The target is a four helix bundle protein from Rubinisphaera: MRVIRLVSAMSDDMVSHVIKKQLLRSGTSVAANFREASRARSDAEFISKLGIVEQELDETLLWFELIVESKLIPHDRISELMKEADELLSIVVSAVIATKKRMK

The starting binder is a 120-residue nanobody: EVQLVESGGGLVQPGGSLRLSCTTSTSIFDIFILGWYRQAPGKQRELVASIWANGVTNYADSMKGRFTISRDNARNTVFLEMNNLTTEDTAVYYCNALRQGPGFSLETYWGQGTQVTVSS

This is the structural model for those sequences.
């Protein structure tokens, strides 16, 4: 019984800690690479930085989904953040497509 | 803390044109992306066009060269020129800004929207 309670307590605490740490890392990376993309002086640099932004936005969405499944934060608070991340992802994808068309 | 004020909406006949304006309360040099979104009744908000600080523009496929986004940095203003409008373009059009926030965070801001109605 004590082993099961210890594992359950550790898993809950460890999961919460891991999710928070990873969300901070991925969200910071999104912001940094958005800034670099907005200042890119070549199409190749722009596409490269937006590729990183796309990956980090996908990861950020993953952590939001895990927060929802873990019920750490009310669902309606997370749903607005998820919608914003999806909209940013759409902007990134559209910008990459448009830039690749211009390069041909 | 950033205010976005849209103007230029209204009623127009199919095939007509409108020019939307969005003025920001802060210098647009600090804004990474300015964009126009729209939301028709009963539908999800969708991207119409966006313009990056480095001048790159993007358009939703449905706009197909009918819409042009531009920015006037001196006037802190972004424009959306809309041509060959159809009834399917009827929506509330929102200005959106993405800027750097404190500690390299991203902050997004929305205007209150301007109604565009395309009706014969």
């Amino acid at each position: 019984m004590r082993v099961i309670r210890l594992v359950s307590a550790m898993s809950d605490d460890m999961v919460s800690h891991v999710i928070k740490k990873q969300l901070l890392r991925s969200g910071t990376s999104v912001a940094a690479n958005f800034r670099e993309a907005s200042r890119a002086r070549s199409d190749a640099e722009f596409i490269s930085k937006l590729g990183i932004v796309e990956q980090e936005l996908d990861e950020t969405l993953l952590w939001f989904e895990l927060i929802v499944e873990s019920k750490l934060i009310p669902h309606d608070r997370i749903s607005e953040l998820m919608k914003e991340a999806d909209e940013l992802l759409s902007i990134v994808v559209s910008a990459v497509i448009a830039t690749k068309k211009r390069m041909k | 803390e950033v205010q976005l004020v849209e103007s230029g909406g209204g009623l127009v006949q199919p095939g007509g044109s409108l020019r939307l304006s969005c003025t920001t309360s802060t210098s647009i040099f600090d804004i990474f992306i300015l964009g126009w979104y729209r939301q028709a009744p009963g539908k999800q908000r969708e991207l119409v066009a966006s313009i990056w600080a480095n001048g790159v523009t993007n358009y939703a496929d449905s706009m197909k060269g009918r819409f042009t986004i531009s920015r006037d940095n001196a006037r802190n203003t972004v424009f959306l020129e809309m041509n060959n409008l159809t009834t399917e373009d009827t929506a509330v059009y929102y200005c959106n800004a993405l800027r750097q926030g404190p500690g390299f965070s991203l902050e997004t801001y929305w205007g209150q929207g301007t109604q565009v109605t395309v009706s014969s």

The site is largely helical, with a hydrophobic surface formed by target Phe34, Phe46, Leu50, Leu88 and Ile91, and charged residues such as Arg35, Asp43, Glu84 and Glu87. The nanobody meets it with all three binding loops (CDR1, CDR2 and CDR3) and part of its framework. Numbering is sequential along each chain, with no antibody scheme.

All structures and binding outcomes here are predictions from a modeled interface, not measurements. Each mutant is made from, and compared with, the best design so far, called the parent.

## Mutant 1: V56G and F104Y

V56G in CDR2 and F104Y in CDR3 together are expected to hurt. In the parent, Val56 rests against target Phe46, while Phe104 only grazes target Ala31. Glycine has no side chain to cover Phe46, a plausible cost, but the mutant cannot be placed reliably on the target.

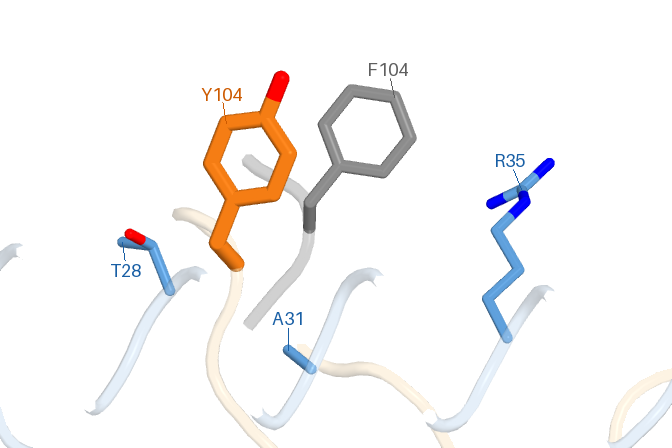
F104Y beside target Thr28, Ala31 and Arg35, with the old side chain gray, the new one orange and target residues blue. Dashes in these pictures mark polar contacts in a single prediction; the description keeps to bonds found in a majority of the models.

## Mutant 2: N58D and Q100L

With N58D in CDR2 and Q100L in CDR3, the nanobody is expected to be a much weaker binder. Asn58 hydrogen bonds to the backbone of target Ala95, and Gln100 to target Arg35. Aspartate lacks asparagine's donor group and leucine is nonpolar, so both bonds may be lost, though the model is too uncertain to show it.

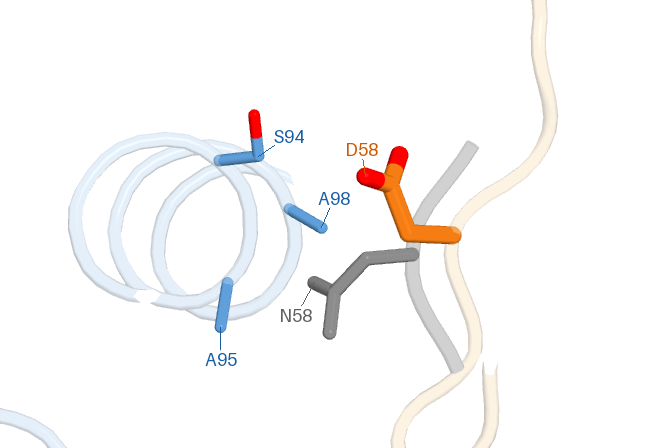
N58D beside target Ser94, Ala95 and Ala98.

## Mutant 3: N54Y and S105I

Combining N54Y in CDR2 with S105I in CDR3 is expected to hurt. Asn54 sits lightly against target Ala37, Ser38, Ala40 and Phe46, and Ser105 brushes target Ala31. Larger side chains may not fit, but there is no dependable structure to check.

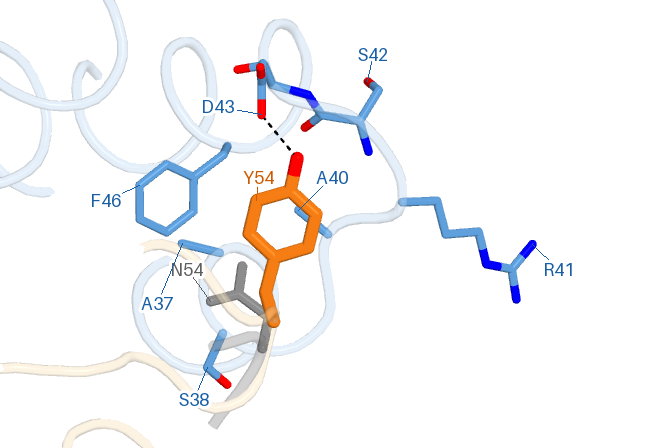
N54Y near target Ala37, Ser38, Ala40 and Phe46.

## Mutant 4: V56Q and N58W

The CDR2 pair V56Q and N58W is expected to give a weaker binder. It puts a polar group where valine meets target Phe46, and a bulky ring where asparagine bonds to target Ala95. Either could be unfavorable, and the new contacts remain unresolved.

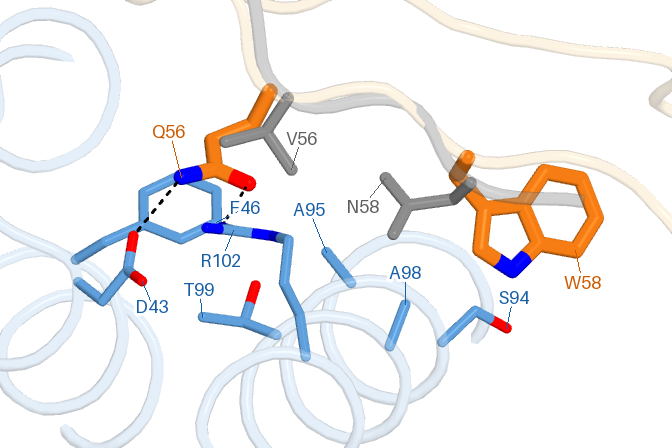
V56Q and N58W with target Phe46, Ser94, Ala95 and Ala98.

## Mutant 5: W52L and N54Y

W52L and N54Y, both in CDR2, are expected to hurt badly. The parent's Trp52 spans target Phe34, Ser38, Phe46, Leu50, Ile91 and Ala95, an area leucine probably cannot cover. No trustworthy binding geometry emerges, however, and Tyr54 may share the blame.

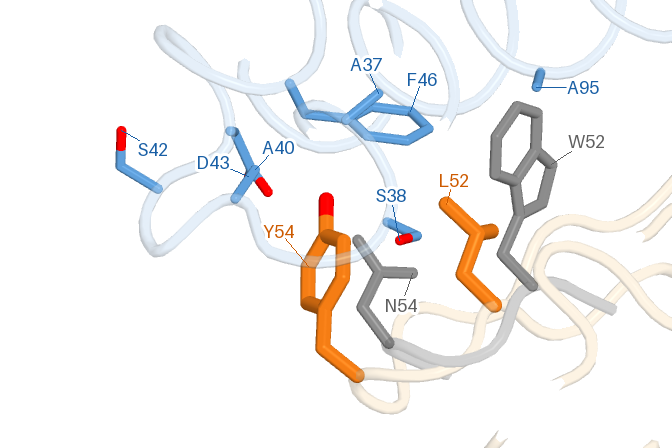
W52L and N54Y with target Ser38, Ala40, Phe46 and Ala95.

## Mutant 6: F104I and S105G

In CDR3, F104I and S105G are expected to make little difference, so the parent stays. Both positions skim target Ala31 before and after, and Ile104 also brushes target Thr28. Such light contact may explain the tolerance. Elsewhere, binder Asn54 gains a backbone hydrogen bond with target Ser38.

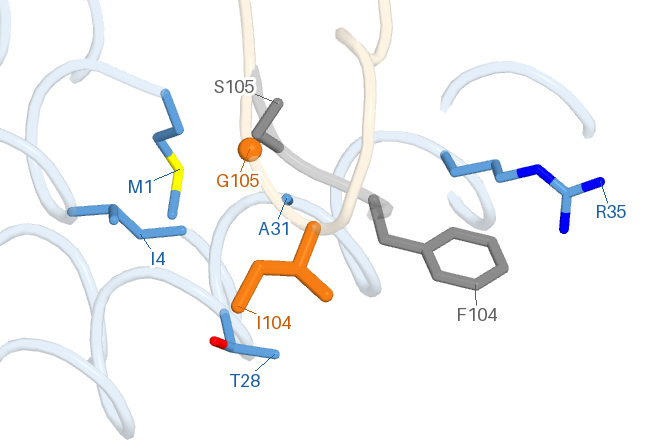
F104I and S105G near target Thr28, Ala31 and Arg35.

## Mutant 7: I33P and Q100R

I33P in CDR1 and Q100R in CDR3 are expected to produce a far weaker binder. In the parent, Ile33 leans on target Phe34 and Gln100 bonds to target Arg35. Proline could distort the loop, and arginine could repel Arg35. Both are inferences, since the mutant's placement is uncertain.

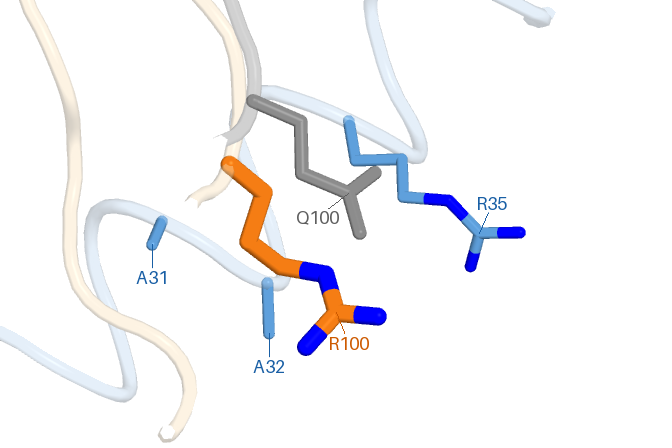
Q100R beside target Ala31, Ala32 and Arg35.

## Mutant 8: S50T and V56R

S50T and V56R, both in CDR2, are expected to help, and this mutant becomes the parent. Arg56 keeps valine's contact with target Phe46 while adding a salt bridge to Asp43 and a hydrogen bond to the Ala40 backbone, despite lying near the target's positive Arg102. Ser50 grazes target Ile91, whereas Thr50 has no consistent partner.

Binder Asn54 also gains hydrogen bonds to the target backbone at Ala37, Ser38 and Ala40. The gains may outweigh what is lost: Trp52's contact with target Ile91, and Asn58's contact with target Ser94 and bond to Ala95.

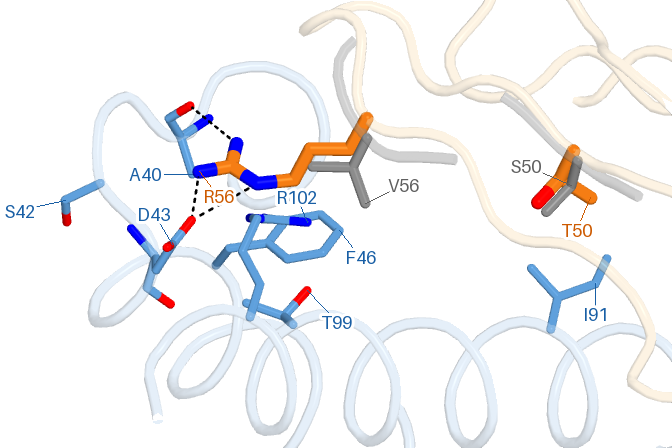
V56R and S50T with target Ala40, Asp43, Phe46, Ile91 and Arg102.

## Mutant 9: F32L and R56V

F32L in CDR1, with the reversion R56V, is expected to leave binding about the same, and neither is kept. Like phenylalanine, Leu32 contacts target Phe34, Arg35 and Ser38. Val56 retains target Phe46 but gives up arginine's polar bonds, which appear dispensable here. New contacts from binder Phe29 to target Arg39 and binder Gln100 to target Arg35 may compensate.

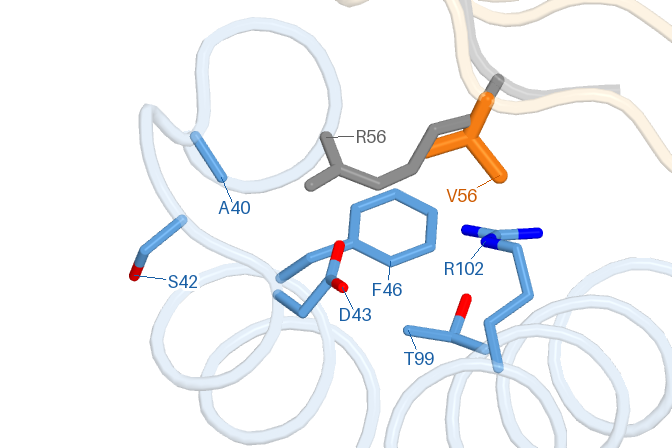
R56V beside target Ala40, Asp43 and Phe46.

## Mutant 10: P102G and T108I

The CDR3 mutations P102G and T108I are expected to hurt. Position 102 stays peripheral, shifting from target Ile4 to Met1. Thr108 hardly reaches target Glu84, while Ile108 presses against both Glu84 and Leu88. Covering a charge with a nonpolar group could be costly, as could loosening the loop with glycine. Binder Arg56 also loses its bond to target Ala40, although binder Asp61 gains a salt bridge to target Lys101.

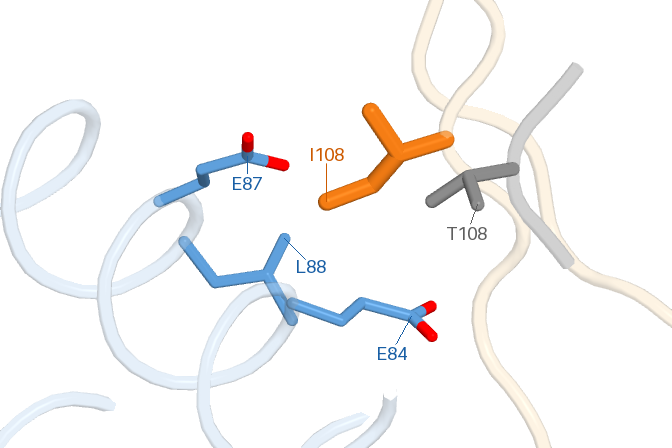
T108I beside target Glu84, Glu87 and Leu88.

## Mutant 11: I33V and R56V

Pairing I33V with R56V is expected to be roughly neutral, leaving the parent in place. The smaller Val33 still reaches target Phe34, and Val56 again keeps only target Phe46. The lost polar bonds may be offset as binder Trp52 and Leu98 settle against target Ile91 and binder Asp61 pairs with target Lys101.

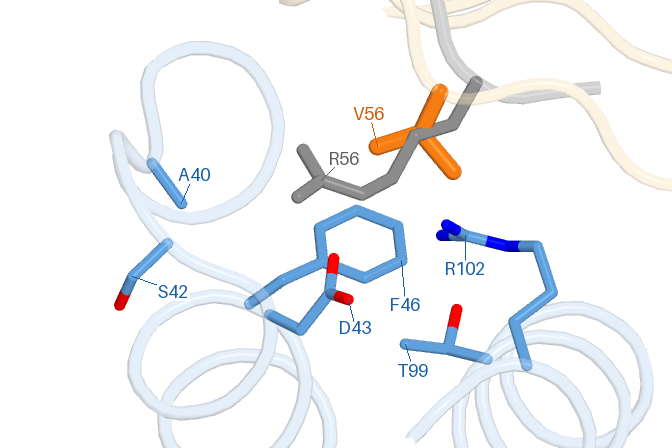
R56V near target Asp43, Phe46 and Arg102.

## Mutant 12: I33V and L106Y

With I33V in CDR1 and L106Y in CDR3, the nanobody is expected to be a stronger binder, and both carry forward. Position 33 moves from target Phe34 to Ile91. Tyr106 keeps leucine's contacts with target Val30 and Ala31, leaves Met1 and Phe34, and reaches Leu88.

Binder Tyr37, Leu47 and Trp52 also close around target Ile91. Better coverage of this hydrophobic patch is a likely explanation, though neither mutation is tested alone.

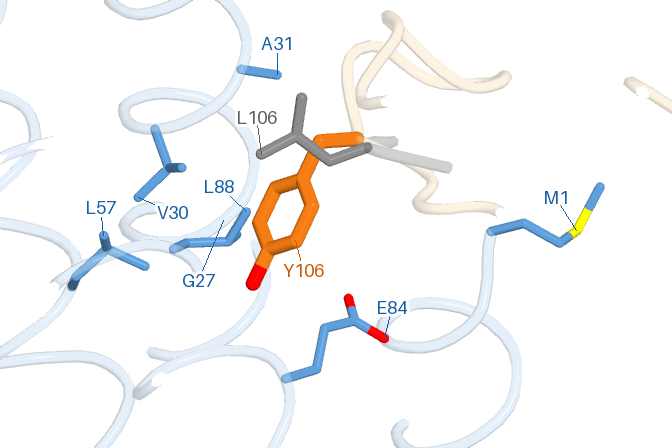
L106Y among target Met1, Val30, Ala31 and Leu88.

## Mutant 13: F32L and E107L

F32L in CDR1 plus E107L in CDR3 is expected to hurt considerably. Leu32 keeps target Phe34 and Ser38 but loses Arg35, whose flat, charged group can pair well with an aromatic ring. Glu107 only brushes target Met1, and Leu107 finds no lasting contact, possibly leaving a greasy side chain exposed. Binder Asn54 also loses a bond to target Ser38, and binder Thr108 leaves target Glu84.

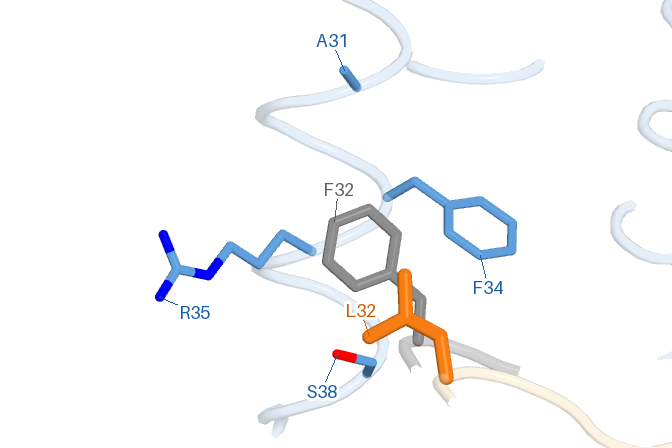
F32L beside target Phe34, Arg35 and Ser38.

## Mutant 14: R56L and L98H

The mutant carrying R56L in CDR2 and L98H in CDR3 is expected to be a much weaker binder. Leu56 still meets target Phe46 but forfeits the salt bridge to Asp43 and the bonds to the Ala40 and Ser42 backbone. His98 keeps leucine's partners, target Phe34 and Leu88, and adds Ile91, but burying a polar ring among them may be expensive.

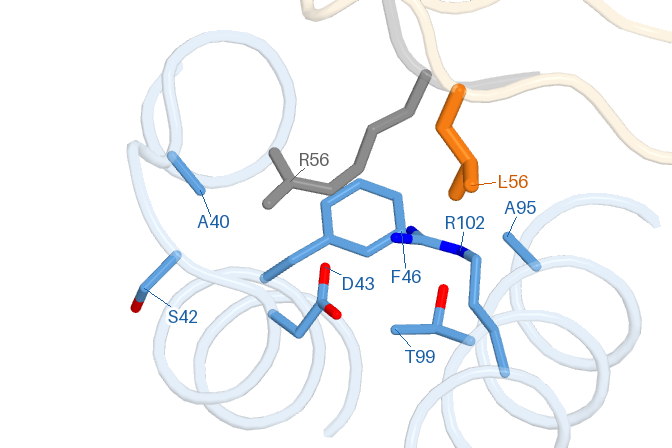
R56L with target Ala40, Ser42, Asp43 and Phe46.

## Mutant 15: F32L and R56V

F32L and R56V, made on the current parent, are expected to hurt greatly. Val56 keeps target Phe46 without the polar bonds, and Leu32 loses target Arg35. Binder Asn54 drops a bond to target Ser38, and new bonds from binder Tyr106 to the target backbone apparently cannot compensate.

The same pair is neutral in mutant 9, where Leu32 retains Arg35. Its cost seems to depend on the surrounding interface, since changed by I33V and L106Y.

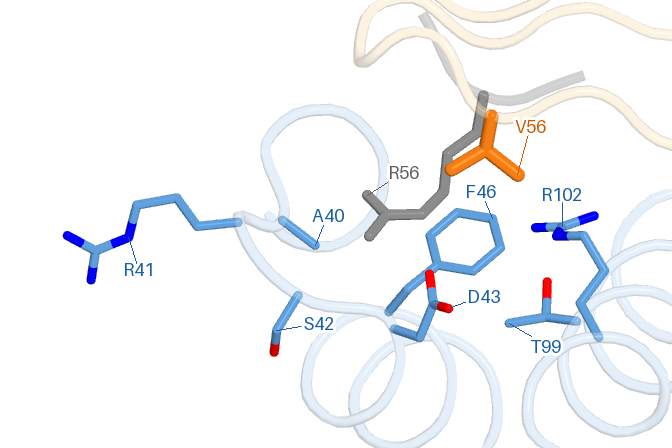
R56V with target Ala40, Ser42, Asp43 and Phe46.

## Mutant 16: F29P and L98I

F29P in CDR1 and L98I in CDR3 are expected to have little effect and are not retained. Position 29 makes no regular target contact either way. Ile98 stays on target Leu88 but leaves Phe34, which binder Val33 picks up, perhaps preserving the hydrophobic cover.

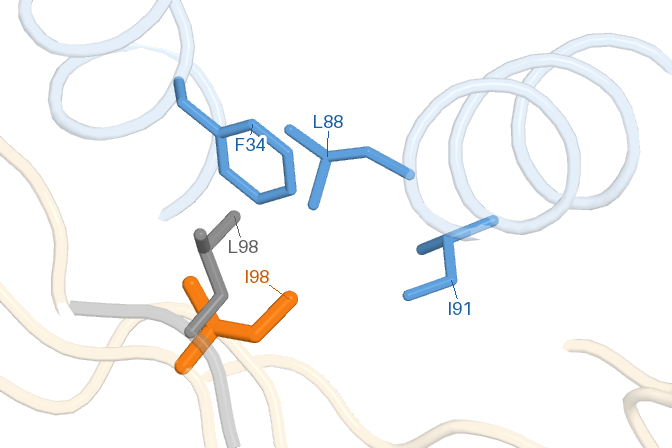
L98I beside target Phe34, Leu88 and Ile91.

## Mutant 17: Y59F and F104G

Y59F in CDR2 and F104G in CDR3 are expected to make a stronger binder, and both are kept. Position 59 loses its faint contact with target Ser94. Phe104 lies against target Thr28, whereas Gly104 merely skims Thr28 and Ala31.

These local losses do not explain the gain. Glycine may let CDR3 settle differently, since binder Ser105 now meets target Gly27, and binder Gln100 and Phe32 meet target Ala31. Other contacts disappear, though, and Y59F may contribute.

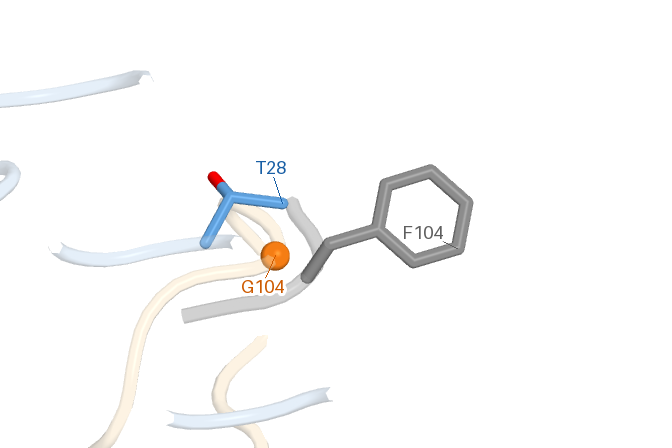
F104G beside target Thr28.

## What this target wants

Mutant 17 is the best design overall. It carries I33V, S50T, V56R, Y59F, F104G and L106Y, has a confidently modeled interface, and is expected to be a far stronger binder than the start.

Its sequence is: EVQLVESGGGLVQPGGSLRLSCTTSTSIFDIFVLGWYRQAPGKQRELVATIWANGRTNFADSMKGRFTISRDNARNTVFLEMNNLTTEDTAVYYCNALRQGPGGSYETYWGQGTQVTVSS

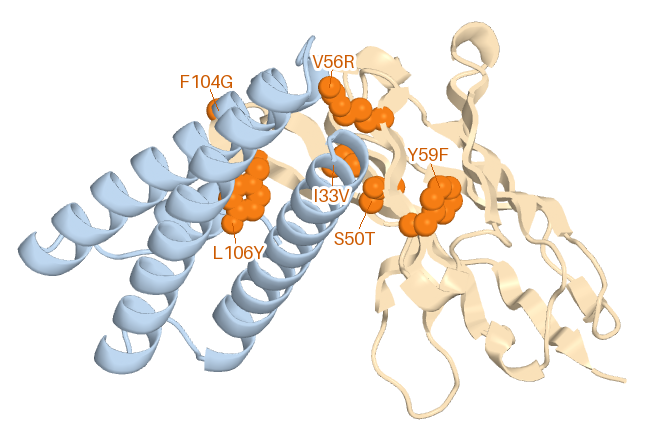
The final complex, with the target pale blue, the binder pale orange and side chains that differ from the start as orange spheres.

The predictions favor an aromatic and hydrophobic center. Binder Trp52 spans target Phe34, Phe46 and Ile91, while Phe32 covers target Ala31, Phe34 and Arg35. Tyr106 lies among target Gly27, Val30, Leu57 and Leu88, and either leucine or isoleucine suits position 98.

Around that center, they favor matched polar groups. Binder Asn54 bonds to the target backbone around Ser38, and Arg56 reaches target Asp43, although valine is tolerated there before I33V and L106Y arrive. Binder Arg45 pairs with target Glu87, Glu107 with target Arg2, and Thr108 with target Glu84. Position 104 appears to need no bulk.

Because the mutations come in pairs, individual blame is tentative. Still, the predictions argue against shrinking Trp52, or Phe32 in the later interface, and against bulky rings at 54 and 58. They also disfavor proline at 33, a polar ring at 98, leucine or arginine at 100, and nonpolar replacements at 107 and 108.